The binder covers a patch of strands, loops and helix on its target, a DUF7666 domain-containing protein, where hydrophobic side chains lie among charged ones. We start from an antibody Fv and compare each mutant with the baseline, the best design so far. Every structure and binding outcome here is computed rather than measured.

Target: MGVYGYKGFDTNLRCRNMQFEVGKTYETEGDPKTAKNGMHFCMEPFGVLQYYPKNQGNRYCIVEALGLLSTDDRLDTRASTNRLRIVKEITEDELFVIQKKYRDELDKKIRRGIDEFQTTTRK

Starting antibody: VH: QVQLVQSGAEVKKPGASVKVSCKASGYTDTYDIIHWVRQAPGQGLEWVGWIIINPDVTFYAQKFRGRVTMTRDTSISTAYMELSRLRSDDTAVYYCAREPTYSSDEYFEYWGRGTLVTVSS VL: QAVLTQPPSVSGAPGQRVTISCTGSSSNIGGGNSFHWYQQLPGTAPKLLIYGNNKRPSGVPDRFSGSKSGTSASLAITGLQAEDEADYYCQSYDRSLSTHVFGGGTQLTVL

Modelled complex:
Amino acid sequence: MGVYGYKGFDTNLRCRNMQFEVGKTYETEGDPKTAKNGMHFCMEPFGVLQYYPKNQGNRYCIVEALGLLSTDDRLDTRASTNRLRIVKEITEDELFVIQKKYRDELDKKIRRGIDEFQTTTRK
Amino acid sequence: QVQLVQSGAEVKKPGASVKVSCKASGYTDTYDIIHWVRQAPGQGLEWVGWIIINPDVTFYAQKFRGRVTMTRDTSISTAYMELSRLRSDDTAVYYCAREPTYSSDEYFEYWGRGTLVTVSS
Amino acid sequence: QAVLTQPPSVSGAPGQRVTISCTGSSSNIGGGNSFHWYQQLPGTAPKLLIYGNNKRPSGVPDRFSGSKSGTSASLAITGLQAEDEADYYCQSYDRSLSTHVFGGGTQLTVL
């Protein structure tokens, strides 16, 4: 099982002069390094808008990182991988709705972690 | 050959919940995108939402948000749709349908036979 | 009123040509979204007939064809056969509703 996230593309489903197709898996040579090499994606849906803004004909997909994974210490969820599958294209509207679910689920996980820490600390 | 096998008919009272299953077989791809579409008796088709079996990502039509939950069990290649707080106008045949994994277009390539859900007092 | 408008019924004699229209808006067909067509025989699940406006899946005869113009789509059936008697639905994504929409359906009768 790989790590899932989101990736933006231009109107032709290209990113950094590489052509992508839904349902296909792509590989690059070498170890991935975020912002330097590999195929980039974001774990948070809205992270892609930093690179592929809304209302410009950009396209968005759910992706799966199947290879080595590189993250940086930035405050965003951007990552790079050397093996990436294009899972499903989603619309801009779908991206916005999925973002809300992402935030709600993240809030639940954070709340559960706080509760578990407080319980463990008192015991 | 691709097959989507759905659970059997259900009879429910208003206010209850129903959970319909859709088991996929006949292909080796582990990555399924399953849509749910319903058809009230004598009526047309109404889209409910989709789930990706892996990863667990869902998107629901506005009308059903708050009442529908789509889940999956990847170990048995099965998607589920649960509809809560049932009303008489939820009486319909509920179909699962598979979106192609090789296309950006969202169309329904394969359909299950449907599950009749009847809501009556 | 349905977001995608189809005539409630059409009819034709065996061997003739019939067309089924599907009229949408700028929020679906007019916005560059593809149209798809489904055939539903009585008592059965829908079956994909046309996808991506004009493409036929394997096993669908070439006497079925689709086309799109502006905010409207058309399904044409030539060489009409008794087996074509069914309900036909068009489908597209609607950006304003953030949902997939179907036409109200067209009942085809073969005389």
């Amino acid at each position: 099982m790989g790590v899932y996230g989101y990736k933006g593309f231009d109107t032709n489903l290209r990113c950094r002069n590489m052509q992508f197709e839904v349902g296909k898996t792509y590989e690059t040579e070498g170890d991935p390094k975020t912002a330097k090499n590999g195929m980039h994606f974001c774990m948070e849906p809205f992270g892609v808008l930093q690179y592929y803004p809304k209302n410009q004909g950009n396209r968005y997909c759910i992706v799966e990182a199947l290879g080595l994974l590189s993250t940086d210490d930035r405050l965003d969820t951007r990552a790079s991988t050397n093996r990436l599958r294009i899972v499903k294209e989603i619309t801009e509207d779908e991206l916005f709705v999925i973002q809300k679910k992402y935030r709600d689920e993240l809030d639940k996980k954070i709340r559960r972690g706080i509760d578990e820490f407080q319980t463990t600390t008192r015991k | 050959q691709v097959q989507l096998v759905q659970s059997g008919a259900e009879v429910k009272k208003p206010g209850a919940s129903v959970k319909v299953s859709c088991k996929a077989s006949g292909y080796t791809d582990t990555y399924d995108i399953i849509h749910w579409v319903r058809q009230a008796p004598g009526q047309g088709l109404e889209w409910v939402g989709w789930i990706i079996i892996n990863p667990d990502v869902t998107f629901y039509a506005q009308k059903f948000r708050g009442r529908v939950t789509m889940t999956r069990d990847t170990s048995i290649s099965t998607a589920y749709m649960e509809l809560s707080r049932l009303r008489s106008d939820d009486t319909a045949v509920y179909y699962c349908a598979r979106e192609p994994t090789y296309s950006s277009d969202e169309y329904f390539e394969y359909w299950g036979r449907g599950t009749l859900v009847t809501v009556s007092s | 009123q349905a977001v995608l408008t189809q005539p409630p019924s059409v009819s034709g004699a065996p061997g003739q040509r019939v067309t089924i229209s599907c009229t949408g808006s700028s929020s679906n067909i007019g916005g560059g979204n593809s149209f798809h067509w489904y055939q539903q025989l009585p008592g059965t699940a829908p079956k994909l007939l046309i996808y991506g406006n004009n493409k036929r899946p394997s096993g669908v005869p070439d006497r079925f064809s689709g086309s799109k113009s502006g905010t409207s789509a058309s399904l044409a059936i030539t060489g009409l056969q008794a087996e074509d008697e069914a309900d036909y639905y068009c489908q597209s994504y609607d950006r304003s509703l953030s949902t997939h929409v179907f036409g109200g359906g067209t009942q085809l009768t073969v005389l």

H: and L: mark the antibody's heavy and light chains, and unprefixed residues belong to the target. Numbering runs sequentially along each chain.

## Mutant 1

Are H:Tyr31Leu, H:Ile52Leu and H:Glu99Gln, one in each heavy-chain CDR, together expected to enhance or reduce affinity?

Result: Expected to enhance it, and this becomes the baseline. H:Leu52 moves from Lys88 to Ile62 and Val87, plausibly better company for a hydrophobic side chain. H:Leu31 gives up Glu64 and Arg85, and H:Gln99 loses the salt bridge to Lys88. The new packing may outweigh those losses, but no edit is tested alone.

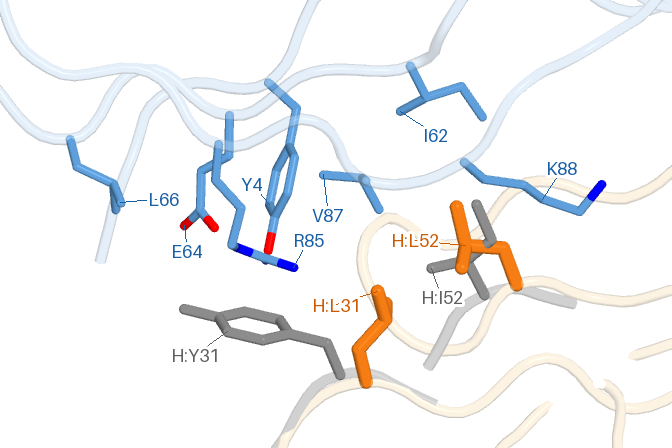
H:Ile52Leu and H:Tyr31Leu near Ile62, Glu64 and Val87, with old side chains gray, new ones orange and target residues blue. Only one of the repeated predictions is pictured each time, with dashes for its possible hydrogen bonds; a bond that most other predictions lack is treated as absent in the text.

## Mutant 2

Would H:Trp50Asn and H:Thr58Trp, both in CDR-H2, be expected to raise or lower binding?

Result: Lower it sharply, the prediction says. The antibody cannot be placed reliably, so its new contacts are unknown. In the baseline, H:Trp50 lies against Lys88, Ile90 and Glu94 and hydrogen-bonds to Glu94, while H:Thr58 bonds to Lys101. A small asparagine probably cannot replace that broad ring.

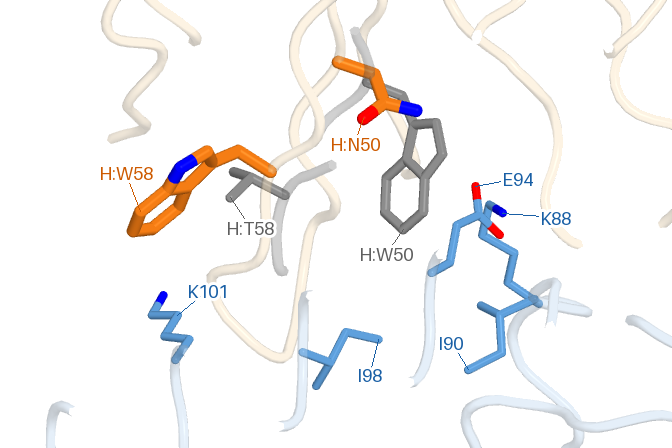
H:Trp50Asn and H:Thr58Trp with Lys88, Ile90, Glu94 and Lys101.

## Mutant 3

True or false: H:Ile33Met, H:Leu52Ile and H:Ser104Arg would favor binding.

Result: False; they are predicted to disfavor it. H:Met33 keeps the CDR-H1 contact with Lys88, but H:Ile52 returns there too, abandoning Ile62 and Val87. In CDR-H3, H:Arg104 trades a hydrogen bond to Glu89 for contact with Val22. H:Val57 also leaves Ile62, so poorer hydrophobic packing may contribute.

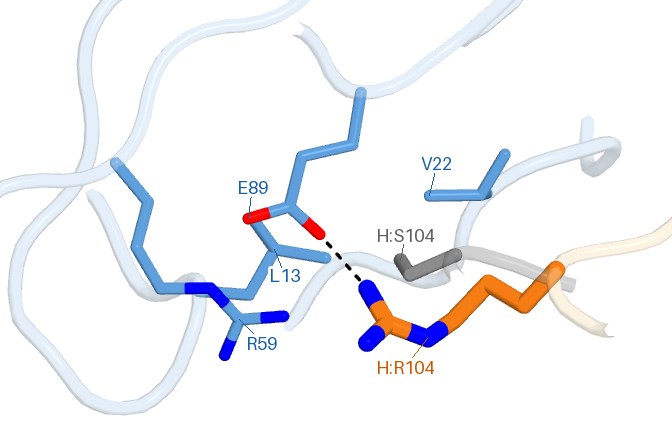
H:Ser104Arg with Val22 and Glu89.

## Mutant 4

Could you tell me whether H:Ile33Arg, H:Asp105Glu and L:Tyr93Met improve affinity?

Result: No, predicted affinity drops steeply. H:Arg33 leaves Lys88 and bonds to the Val87 backbone, but its charge sits near Arg85, which probably repels it. In CDR-L3, L:Met93 only grazes Thr91, where the tyrosine rests in the baseline. Neither acid at H:105 makes a lasting contact.

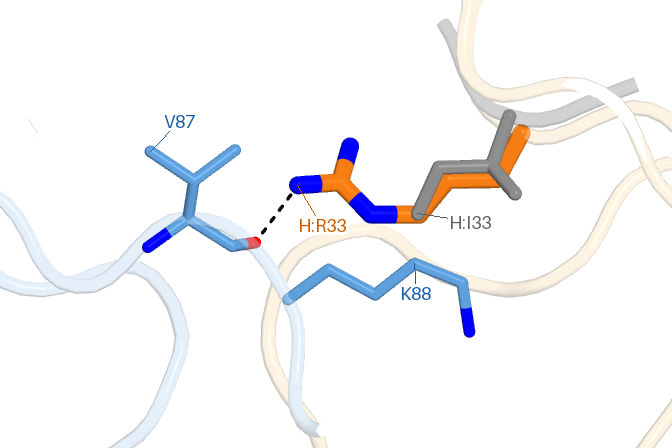
H:Ile33Arg with Val87 and Lys88.

## Mutant 5

Should we expect H:Ile33Arg, H:Gln99Ser and H:Thr101Lys to be affinity-enhancing or affinity-reducing?

Result: Expected to be reducing. This time H:Arg33 stays against Lys88, again putting two positive charges together. In CDR-H3, H:Ser99 loses a faint contact with Lys88, and H:Lys101 skims the surface much as threonine does. Repulsion is a reasonable suspect.

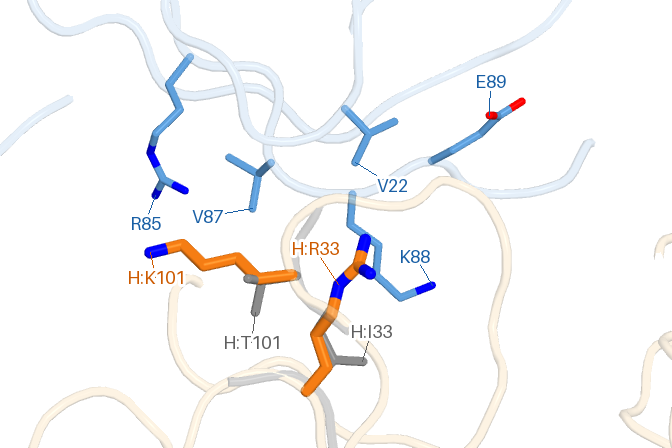
H:Ile33Arg and H:Thr101Lys with Val22, Val87 and Lys88.

## Mutant 6

Relative to the baseline, would H:Asn54Phe, H:Phe59Leu and L:Tyr93Gln raise or lower binding?

Result: Lower it, by a wide computed margin. In CDR-H2, H:Phe54 gains contact with Met1 and Tyr4, and H:Leu59 still meets Glu94 and Val97. However, L:Gln93 lets go of Thr91, and the unedited H:Trp50 loses Ile90 and Glu94. Removing two aromatic rings may loosen this side of the interface.

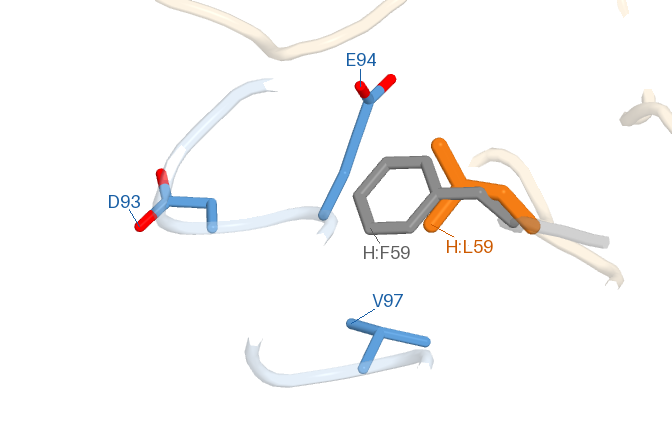
H:Phe59Leu with Asp93, Glu94 and Val97.

## Mutant 7

True or false: H:Leu52Asn with H:Phe59Tyr would favor binding.

Result: False; modelled binding is far weaker. H:Tyr59 keeps the ring's contacts with Glu94 and Val97, whereas H:Asn52 loses Ile62 and scarcely reaches Val87. A polar amide seems ill suited to that hydrophobic spot, and new hydrogen bonds elsewhere do not compensate.

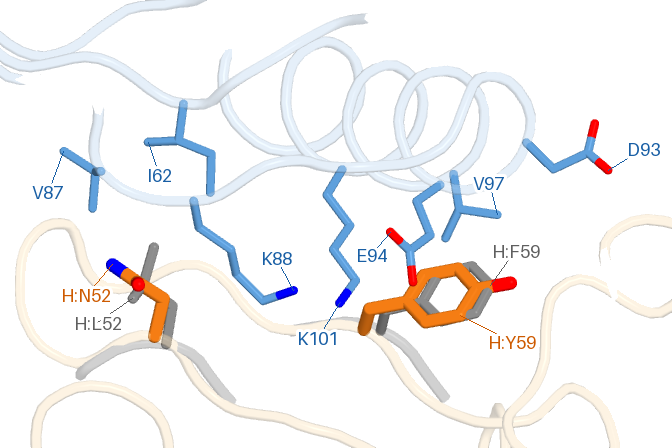
H:Phe59Tyr and H:Leu52Asn with Ile62, Val87, Glu94 and Val97.

## Mutant 8

Can you say whether H:Val57Ile, H:Phe59Tyr and H:Gln99Glu improve affinity?

Result: No, predicted affinity is about steady, and the baseline stays. In CDR-H2, H:Ile57 adds Tyr6 to its contacts with Ile62 and Ile98, while H:Tyr59 keeps the same partners. H:Glu99 restores the Lys88 salt bridge. The contacts do not explain why these gains bring nothing. Still, H:Tyr59 appears tolerable, which points toward H:Asn52 as the previous mutant's problem.

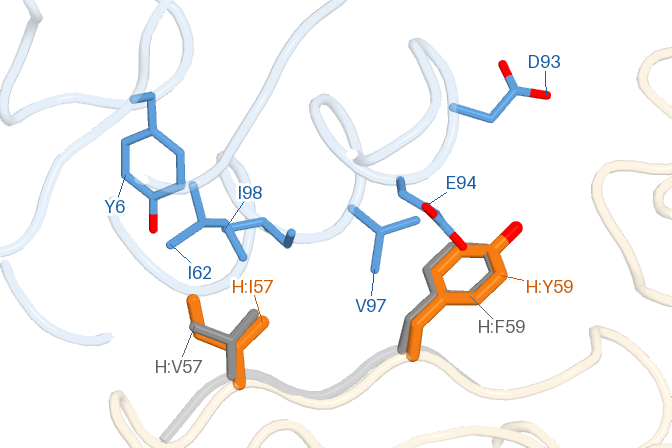
H:Val57Ile and H:Phe59Tyr with Tyr6, Ile62, Val97 and Ile98.

## Mutant 9

Is H:Asn54Gly with H:Val57Ile expected to enhance or reduce affinity?

Result: Expected to enhance it, and both edits join the baseline. The larger H:Ile57 again reaches Tyr6, while H:Gly54, like the asparagine, only brushes Tyr4. Hydrogen bonds form from H:Thr101 to Arg85, L:Tyr93 to Glu94 and L:Ser98 to Thr91, although H:Ser104 loses its bond to Glu89. Glycine may let the loop settle differently, but the credit belongs to the pair.

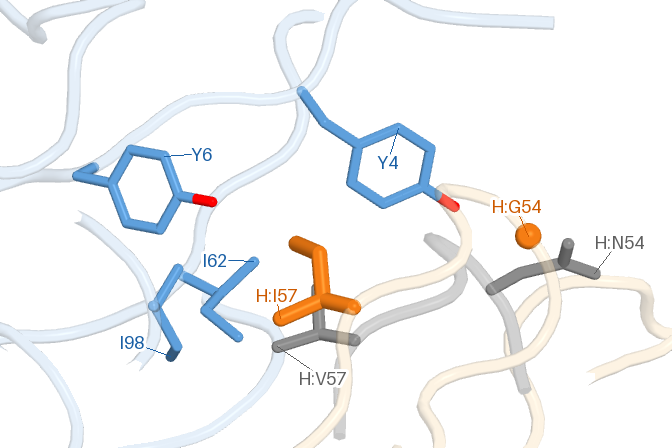
H:Val57Ile and H:Asn54Gly with Tyr4, Tyr6, Ile62 and Ile98.

## Mutant 10

Would H:Ile33Gln, H:Pro55Met and H:Asp56Glu raise or lower binding?

Result: They are predicted to lower it greatly. H:Gln33 adds a hydrogen bond to Lys88, H:Met55 keeps Tyr4, and H:56 still has no stable partner. H:Thr101 loses its bond to Arg85, but that hardly explains so large a drop. Perhaps CDR-H2 depends on proline's rigidity.

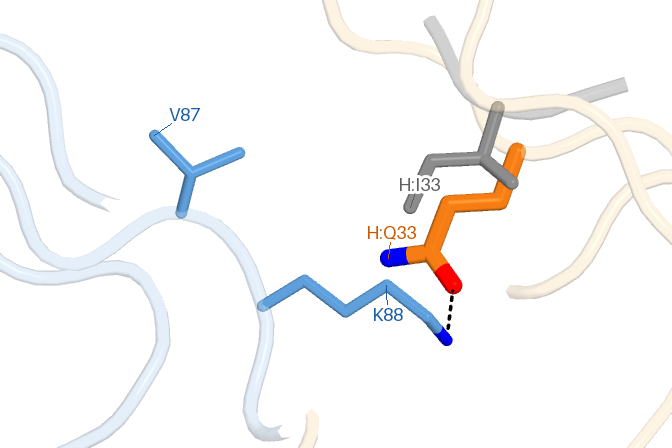
H:Ile33Gln with Val87 and Lys88.

## Mutant 11

True or false: H:Trp50Gln, H:Ile57Leu and H:Phe59Lys would favor binding.

Result: False; they are predicted to disfavor it heavily. No trustworthy arrangement of the complex emerges, so we can reason only from what is removed. The rings covering Lys88, Glu94 and Val97 give way to flexible polar chains, and the side chain facing Tyr6, Ile62 and Ile98 changes shape. This probably dismantles much of the central packing.

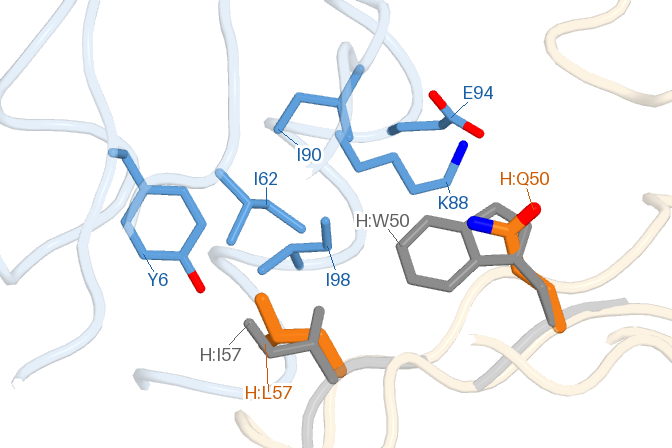
H:Ile57Leu and H:Trp50Gln, laid onto the baseline's pose, with Tyr6, Ile62, Lys88 and Glu94.

## Mutant 12

Would you tell me whether H:Ile33Val and L:Tyr93Asp improve affinity?

Result: No, computed affinity falls a long way. The antibody shifts on the target, and H:Val33 meets Lys101 instead of Lys88. L:Asp93 loses the tyrosine's hold on Thr91 and Glu94. A short acid is plausibly unwelcome near the target's own Asp93 and Glu94.

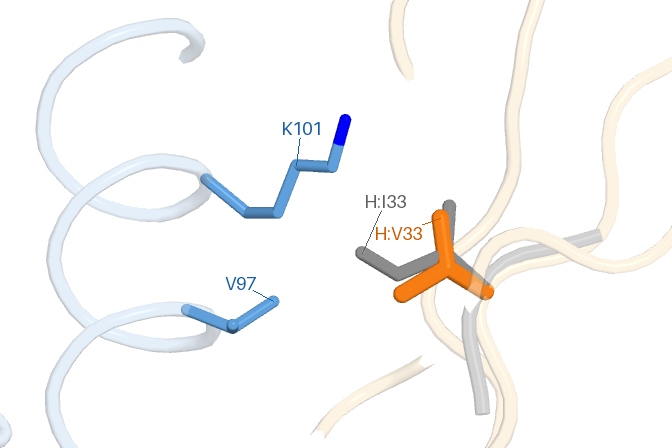
H:Ile33Val with Val97 and Lys101, the old binder laid onto the new pose.

## Mutant 13

Are H:Asp29Phe, H:Leu31Lys and H:Tyr102Asp expected to be affinity-enhancing or affinity-reducing?

Result: Expected to be enhancing, and all three are carried forward. Where leucine has no stable partner, H:Lys31 forms a salt bridge with Glu64, despite lying near Arg85. H:Leu52 also gains Tyr4. As before, H:29 makes no lasting contact and H:102 only grazes Gly23. The salt bridge is the likeliest explanation, though it is not isolated.

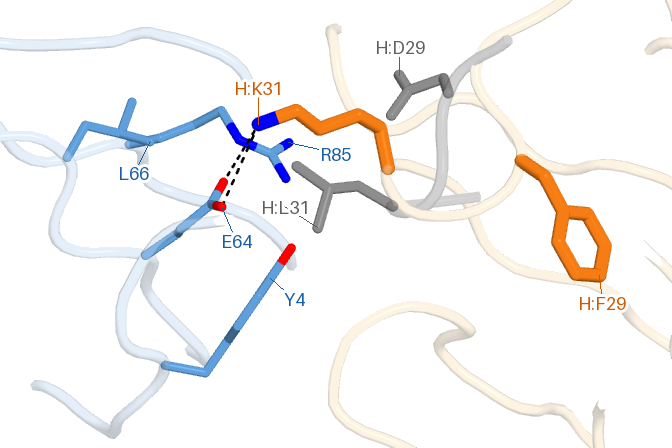
H:Leu31Lys and H:Asp29Phe with Glu64 and Arg85.

## Mutant 14

Would H:Leu52Ile, H:Gly54Val and H:Pro55Val be expected to raise or lower binding?

Result: Expected to lower it. H:Ile52 keeps Ile62 but loses Tyr4 and Val87. H:Val54 settles against Met1 and Tyr4, and H:Val55 retains Tyr4. Isoleucine's branching may fit less well, and replacing glycine and proline may strain the loop.

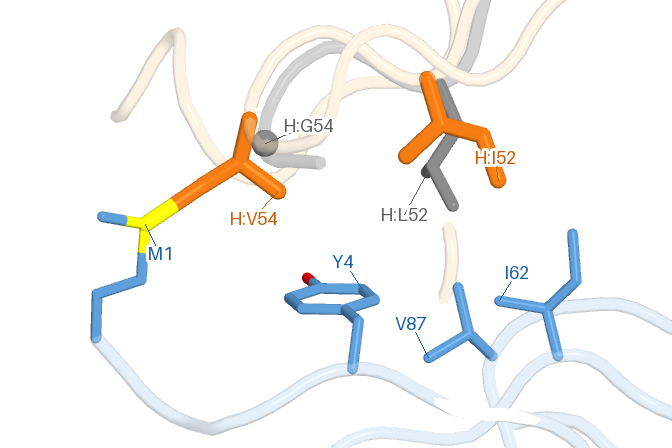
H:Leu52Ile and H:Gly54Val with Met1, Tyr4, Ile62 and Val87.

## What the target wants

The best design is mutant 13, predicted to bind far better than the start. It carries H:Asp29Phe, H:Tyr31Lys, H:Ile52Leu, H:Asn54Gly, H:Val57Ile, H:Glu99Gln and H:Tyr102Asp, and its interface is modelled with confidence.

Final antibody: VH: QVQLVQSGAEVKKPGASVKVSCKASGYTFTKDIIHWVRQAPGQGLEWVGWILIGPDITFYAQKFRGRVTMTRDTSISTAYMELSRLRSDDTAVYYCARQPTDSSDEYFEYWGRGTLVTVSS VL: QAVLTQPPSVSGAPGQRVTISCTGSSSNIGGGNSFHWYQQLPGTAPKLLIYGNNKRPSGVPDRFSGSKSGTSASLAITGLQAEDEADYYCQSYDRSLSTHVFGGGTQLTVL

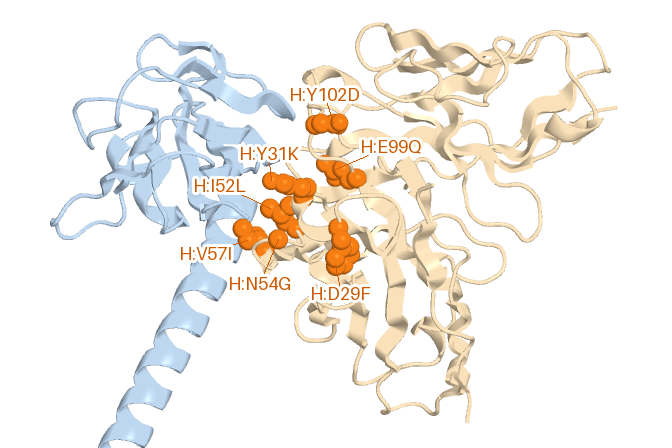
The final complex, with the target pale blue, the binder pale orange and side chains that differ from the start as orange spheres.

The predictions favor a hydrophobic center built on CDR-H2, with H:Leu52 against Tyr4, Ile62 and Val87, H:Ile57 against Tyr6, Ile62 and Ile98, and H:Gly54 and H:Pro55 in the loop between them. Beside it they favor aromatic rings: H:Trp50 at Lys88 and Glu94, phenylalanine or perhaps tyrosine at H:59 over Val97, and L:Tyr93 at Thr91 and Glu94.

Around that center, the favored design pairs opposite charges: H:Lys31 with Glu64, H:Glu106 with Lys88 and L:Arg95 with Glu89. A further salt bridge from H:99 appears dispensable.

Because the edits come in groups, each warning is an inference. The predictions argue against replacing H:Ile33, particularly with a positive charge near Arg85 and Lys88, against asparagine or isoleucine at H:52, and against giving up the rings at H:50, H:59 and L:93.